A methionine, set in a helix among valine, alanine and glutamate residues, was the most distinctive feature of the site studied on a bacterial putative restriction endonuclease domain-containing protein. The structures and outcomes described here were all computed, and none has been checked by experiment.

Target sequence: MATVRVPRHTEAEYLVMAEASEERLEFVNGEVFAMAGASPIHEALVMNVGSVLSGKLRGRPCRPFGSNLRVKISETGMYCYPDVTVVCGKLELEPTRPATLLNPAVIFEVLSESTEGYDRGAKAAHYRRHPGLKAYVLVSTDAKRIEVYSRSEAGWTLTEARETGELRIEALDLALPLDEVYAGFDELTAEAAEAVAPPAP

Starting 77-residue minibinder: MEEDYVIEGLKEGNKFKKVLILIRKGEELGVIKIKFKEPINLKELEKVARKYNKELKKKGIELISVIVTSFLKKRKR

Modelled complex:
Amino acid sequence: MATVRVPRHTEAEYLVMAEASEERLEFVNGEVFAMAGASPIHEALVMNVGSVLSGKLRGRPCRPFGSNLRVKISETGMYCYPDVTVVCGKLELEPTRPATLLNPAVIFEVLSESTEGYDRGAKAAHYRRHPGLKAYVLVSTDAKRIEVYSRSEAGWTLTEARETGELRIEALDLALPLDEVYAGFDELTAEAAEAVAPPAP
Amino acid sequence: MEEDYVIEGLKEGNKFKKVLILIRKGEELGVIKIKFKEPINLKELEKVARKYNKELKKKGIELISVIVTSFLKKRKR
């Protein structure tokens, strides 16, 4: 008789499972996770970030990639799909199927209620252990707020921008204007609130 | 207990149409993908898994896990 157990997988097992799966699978500390769908607000902000980066990086040796590019954090063995990944110079790939990026320079995560604690805590700790990662950017969905954790000689520094203005990402020598990153945010937020609210008396 | 494989991603009572069967022959790993014509439940899956395990054993292939991928723990974006 089969038994139900807490799964612990090897990296090799994860890779064959991930190759066969129709869903994207992440791997953390021996556990395999499926990717859930995202809210319209989350998707809109990811697209805005990608658009700003593509424009500002055109003609430069860095380029942005979307959420379908798998990334491995070499120090911890975590496999994940960041919302946006910027790579500078030549791609370094593990020849898995799908291919896995080994050299992210900057990672962007658009937060959701269900992932914010993880993204700020355990996941961020994995990112900080990746020797080549220069910055990790958190884009809020509950407010107009962008936070950048940047690698420095003494460790990591946090900078942020709220509501208006721009936030510099020194690792990329560019600034993210909040009005571009959050384009359409107020309208989408109002629409989401109307959709879940009961009708007025 | 004759069976030594694991069924992963279960939610009792729920139905599903797709599973992965993780297998090993010697040092080689493989996956069998199954898409059922109609949604099935856990009891039906256990019968399928037992049949696969029995047949795979005849061929010297170890069945490691049966995975219902839609029921794996999820991380939202």

The binder's strands initially covered the target helix around that methionine, Met17, while its C-terminal tail ran alongside target Phe33 to Ala36. A script chose the changes, and each round was compared with the current lead.

In round 1, V31S was disfavored by the calculation. Val31, in the binder's third strand, had packed against target Val16 and Ala20, whereas serine only grazed them. Binder Leu20 and Leu22 adjusted their contacts, but a small polar side chain probably covered this nonpolar patch less well.

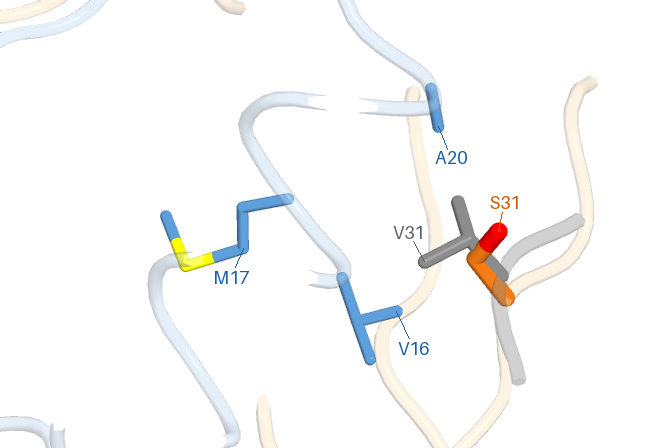
V31S near target Val16, Met17 and Ala20, with the old side chain in gray, the new one in orange and target residues in blue. Only one of the repeated predictions is pictured each time, with dashes for its possible hydrogen bonds; only those that persist from model to model count as bonds in the text.

Round 2 introduced L29N, and the modelled interaction got weaker. On the same strand, the leucine had spanned target Ala12, Glu13 and Val16; asparagine reached only Val16. Its polar amide was presumably a poor substitute for hydrocarbon here. Binder Arg77 also lost a backbone hydrogen bond to target Ser112.

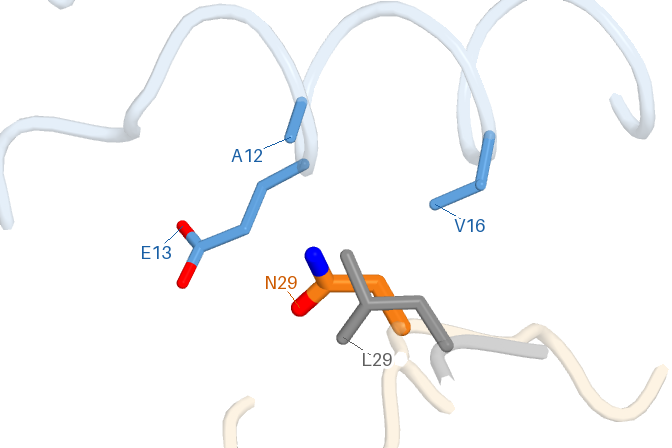
L29N beside target Ala12, Glu13 and Val16.

With E3D, L20P, K33M and L72I in round 3, the design was far less likely to bind, by the model, and could not be placed reliably. Binder Leu20 had rested on target Ala20 and Ser21, and Lys33 had hydrogen-bonded to the Ala20 backbone, which a methionine side chain cannot do. Proline may also have disrupted the second strand. Binder Glu3 and Leu72 had made little or no contact, but no change was tested alone.

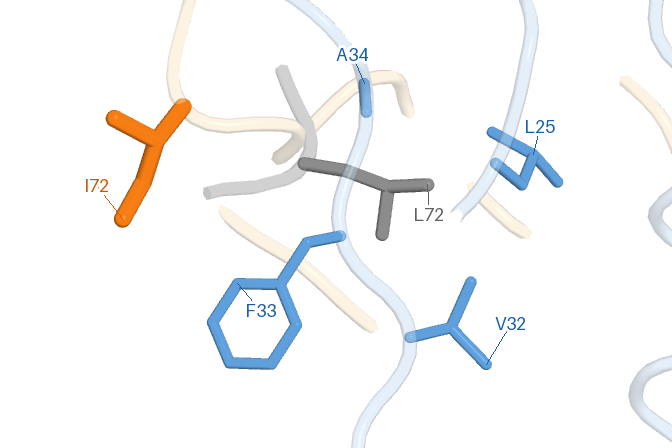
L72I near target Leu25, Val32, Phe33 and Ala34, with the variant laid onto the earlier design's pose.

The calculation strongly disfavored M1Y, Y5T, S65I and R77H in round 4, again finding no dependable pose. Of the replaced residues, only the terminal Arg77 had been well engaged, packing on target Met35 and His42 and pairing with Asp83, albeit near the like-charged Arg24. A shorter, mostly neutral histidine might have lost that salt bridge, although the other changes could also have been responsible.

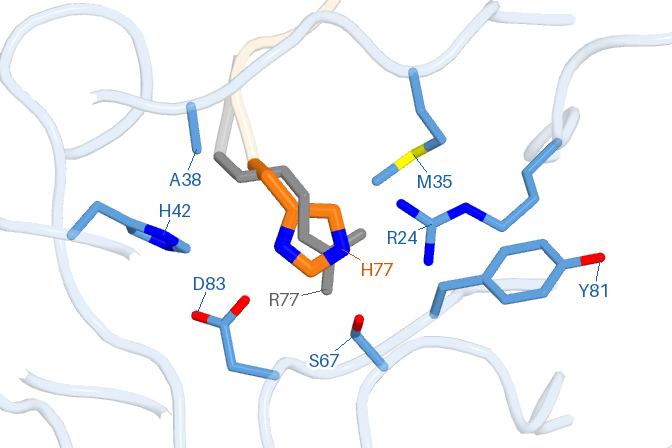
R77H among target Arg24, Met35, His42 and Asp83.

Round 5 combined E8P, L10W, L20R and K74Q, which made binding much less likely by the model and left the pose uncertain. The changes removed binder Glu8, which had hydrogen-bonded to target His9, the nonpolar Leu20, and the charge with which Lys74 had paired with target Glu23. Binder Leu10 had lain outside the interface. Any of these losses, or proline in the first strand, could have contributed.

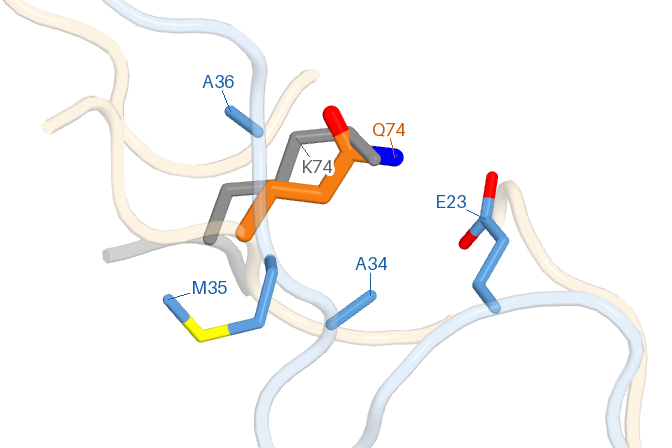
K74Q near target Glu23, Ala34, Met35 and Ala36.

Y5R, in round 6, weakened the modelled interaction. The loop tyrosine had held no stable contact, and arginine merely brushed target Arg5. Binder Glu8 lost its contacts with target Pro7 and His9, which may have outweighed a new hydrogen bond from Ser65 to His9 and extra tail packing on Ala34.

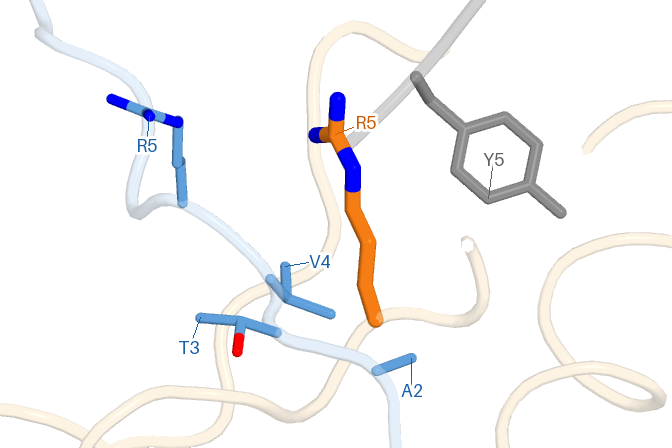
Y5R near target Ala2, Thr3, Val4 and Arg5, with the old binder laid onto the new pose.

In round 7, I7A was disfavored by the calculation. This first-strand isoleucine had not engaged the target, and alanine scarcely reached target Val4. Binder Leu72 gained packing on target Ala34, but Glu8 again let go of Pro7 and His9, suggesting that Ile7 helped position its neighbor.

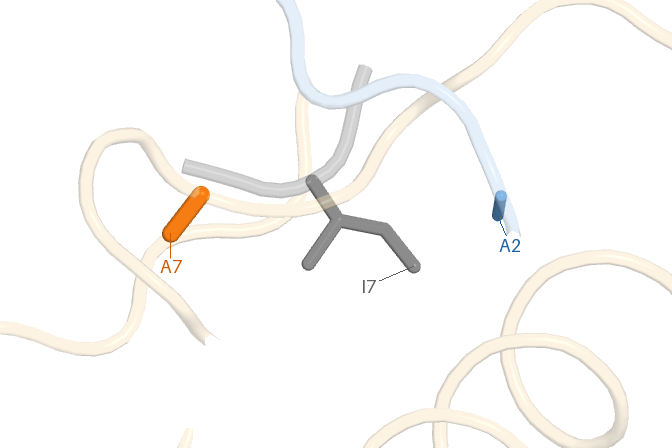
I7A near target Ala2.

Round 8 tested N14Q, which the calculation favored, making it the current lead. Neither amide at this loop position held a contact with the target. Binder Glu12 and Leu42 gained packing on target Met1 and Ala2, respectively, so any benefit appeared to be indirect.

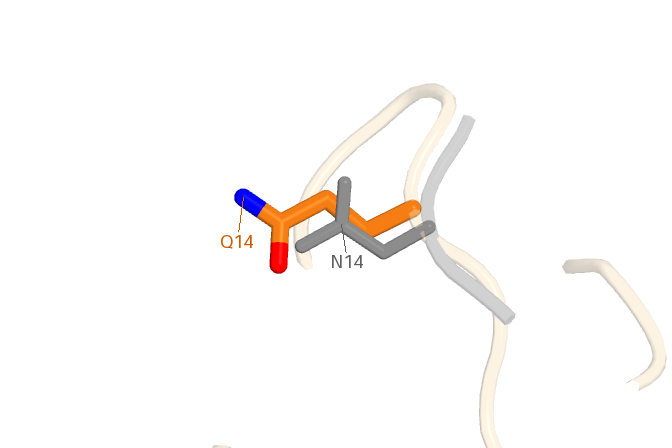
N14Q, with no target residue close enough to be drawn.

F16V, L29P, E46K and K73P followed in round 9; the modelled interaction got stronger, and all four were carried forward. Binder Pro29 retained the leucine's packing on target Ala12, Glu13 and Val16, consistent with a preference for aliphatic side chains there. In the tail, Pro73 kept the packing on target Phe33 and the backbone hydrogen bond with Ala34, added contact with target Val6, and may have stiffened the loop. Binder positions 16 and 46 stayed clear of the target. The Lys33 hydrogen bond and both contacts gained in round 8 disappeared, and the gain could not be assigned to one change.

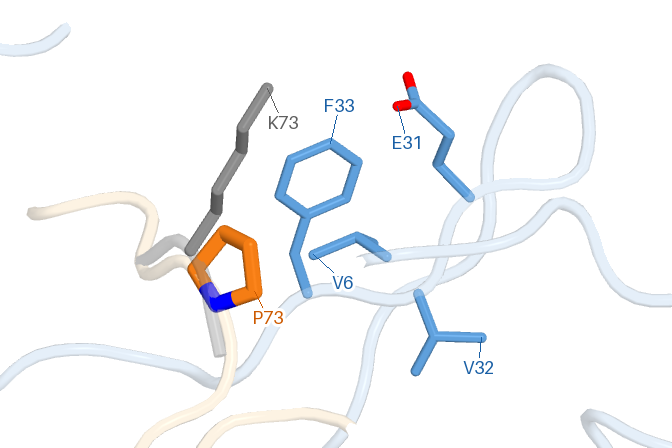
K73P beside target Val6, Glu31, Val32 and Phe33.

E8Y made the round 10 design less likely to bind, by the model. Tyrosine preserved the glutamate's packing on target Pro7 and hydrogen bond to His9, and added packing on His9. The contacts therefore did not explain the decline.

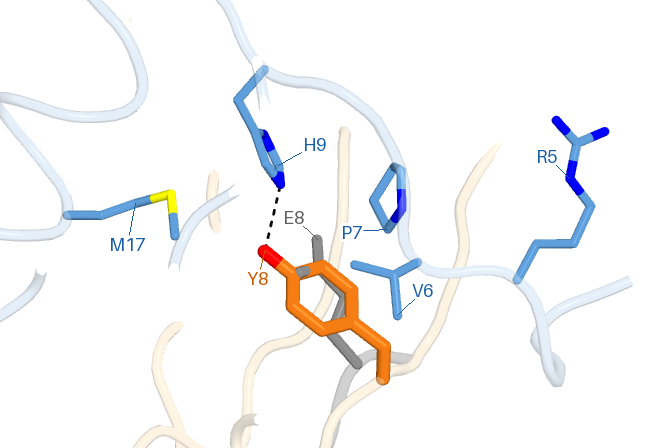
E8Y near target Val6, Pro7, His9 and Met17.

In round 11, K15R, V19A, E62K and F71H were together favored by the calculation and entered the current lead. None of these positions held a target contact before or after. Binder Thr69, however, gained packing and a hydrogen bond with target Ser21, while binder Arg24 lost a salt bridge with Glu13 and Arg75 lost backbone bonds with Ala34 and Ala36. The changes may have altered how the binder sat, but their separate effects were unresolved.

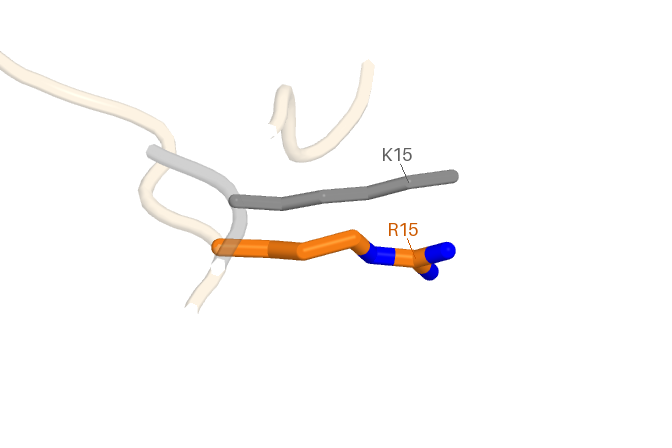
K15R, with no target residue near enough to be shown.

The modelled interaction became much weaker with E8W, V31Y, I67V and R75T in round 12. Binder Trp8 lacked the hydrogen bond to target His9, and Thr75 exchanged the arginine's salt bridge with Asp119 for contacts with Glu26, Phe33 and Ala34. Tyr31 and Val67 kept their predecessors' partners, but binder Leu22 slipped off Met17 and Lys18 lost packing on Glu22. Polar contacts gained elsewhere evidently did not compensate.

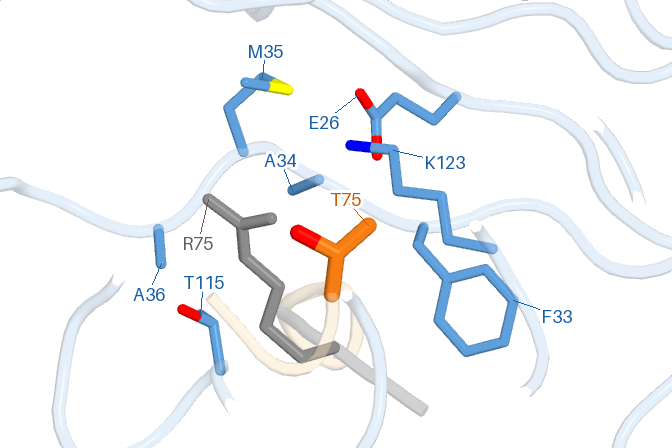
R75T among target Glu26, Phe33, Ala34, Thr115 and Lys123.

Round 13 brought E8I, P29F, V31Y and K74L, a set heavily disfavored by the calculation. Binder Phe29 touched only Ala12 of its three former partners, and Tyr31 extended to target Glu19. Ile8 offered no hydrogen bond to His9, and Leu74 kept Ala34 but lost Met35 and Ala36. The Leu22 contact with Met17 and the Thr69 bond to Ser21 also vanished. Aromatic rings may have been too bulky against the helix, though they were not tested separately.

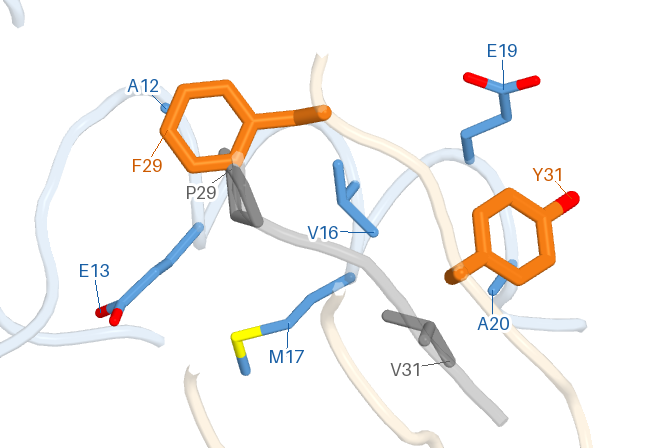
V31Y and P29F facing target Ala12, Glu13, Val16, Glu19 and Ala20.

After G30P, K74Y, R75V and K76E in round 14, binding was far less likely by the model, and no trustworthy pose emerged. Binder Lys74 had packed along target Ala34 to Ala36, and Arg75 had paired with Asp119; Gly30 and Lys76 had made little or no contact. Stripping positive charge from the tail and placing proline in the third strand were both plausible causes.

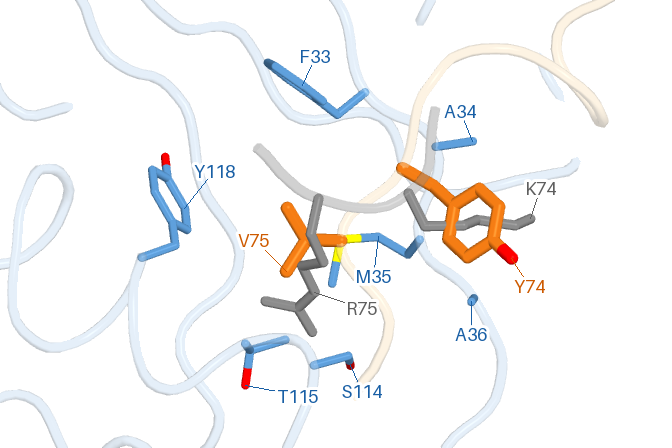
R75V and K74Y near target Phe33, Ala34, Ala36, Thr115 and Tyr118.

In round 15, K18R, L20V, I67W and R75K sharply weakened the modelled interaction. Binder Arg18 kept the salt bridge with target Glu22 but not the packing, and the shorter Val20 no longer reached Ala20 or Ser21. Trp67 still met Met17, while Lys75 lay against Phe33 and Tyr118 without pairing with Asp119. Preserving charge or hydrophobicity thus did not ensure the same contacts.

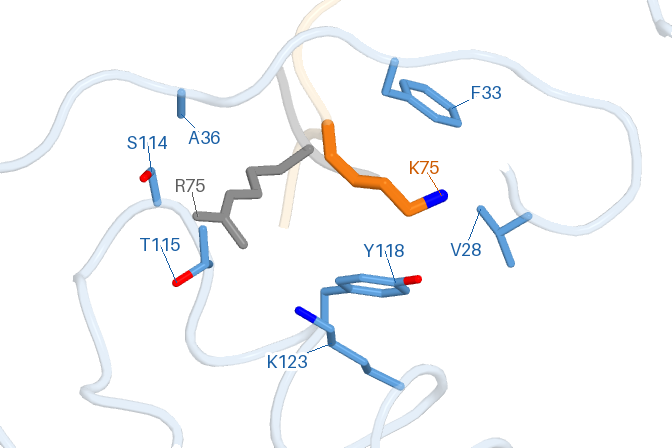
R75K near target Phe33, Thr115, Tyr118 and Lys123.

E27D, in round 16, left the modelled interaction essentially unchanged and was not retained. Neither acidic loop residue engaged the target, although binder Arg75 regained a backbone hydrogen bond with Ala34.

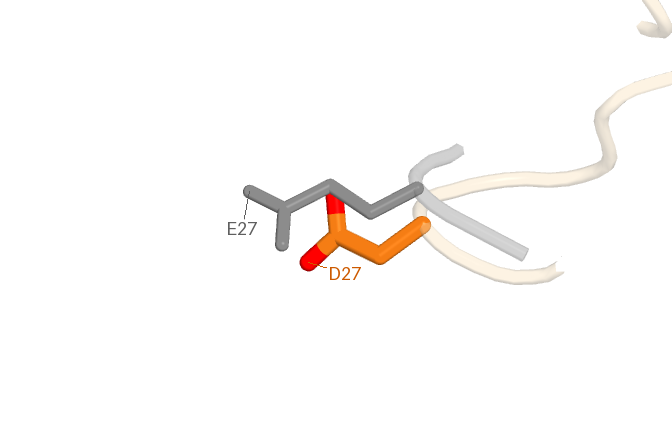
E27D, with no target residue within drawing range.

The best design overall was that of round 11, carrying N14Q, K15R, F16V, V19A, L29P, E46K, E62K, F71H and K73P. It was far more likely to bind than the start, by the model, and its interface was predicted with confidence.

Final sequence: MEEDYVIEGLKEGQRVKKALILIRKGEEPGVIKIKFKEPINLKELKKVARKYNKELKKKGIKLISVIVTSHLPKRKR

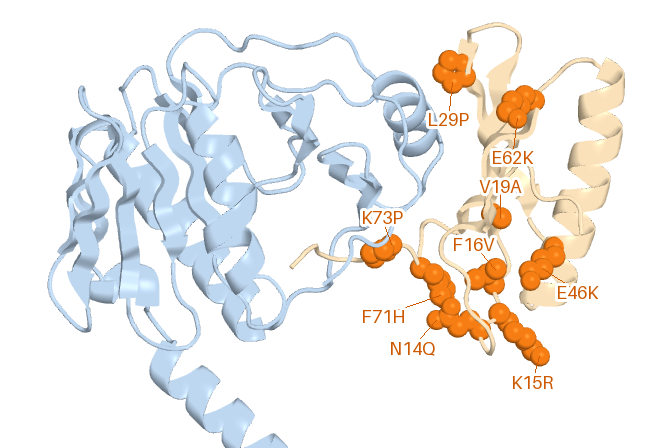
The final complex, with the target in pale blue, the binder in pale orange and side chains differing from the start as orange spheres.

Overall, the predictions favored aliphatic side chains over the target's helical patch: binder Pro29 and Val31 on Val16 and its neighbors, Leu22 and Ile67 on Met17, and Leu20 on Ala20 and Ser21. Polar and charged residues bordered this core, with binder Glu8 at target His9, Lys18 at Glu22 and Thr69 at Ser21. In the tail, Pro73 and Lys74 followed target Phe33 to Ala36, and Arg75 reached Asp119 despite the nearby Lys123.

The predictions argued against small polar residues at binder positions 29 and 31, tyrosine at 8, and the Y5R and I7A changes that accompanied loss of the Glu8 contacts. Less certainly, because the evidence came from combined changes, they discouraged aromatic rings against the helix and replacement of Leu20, Lys74 or Arg75. Every favored round preserved the nonpolar core and changed mainly positions outside the interface.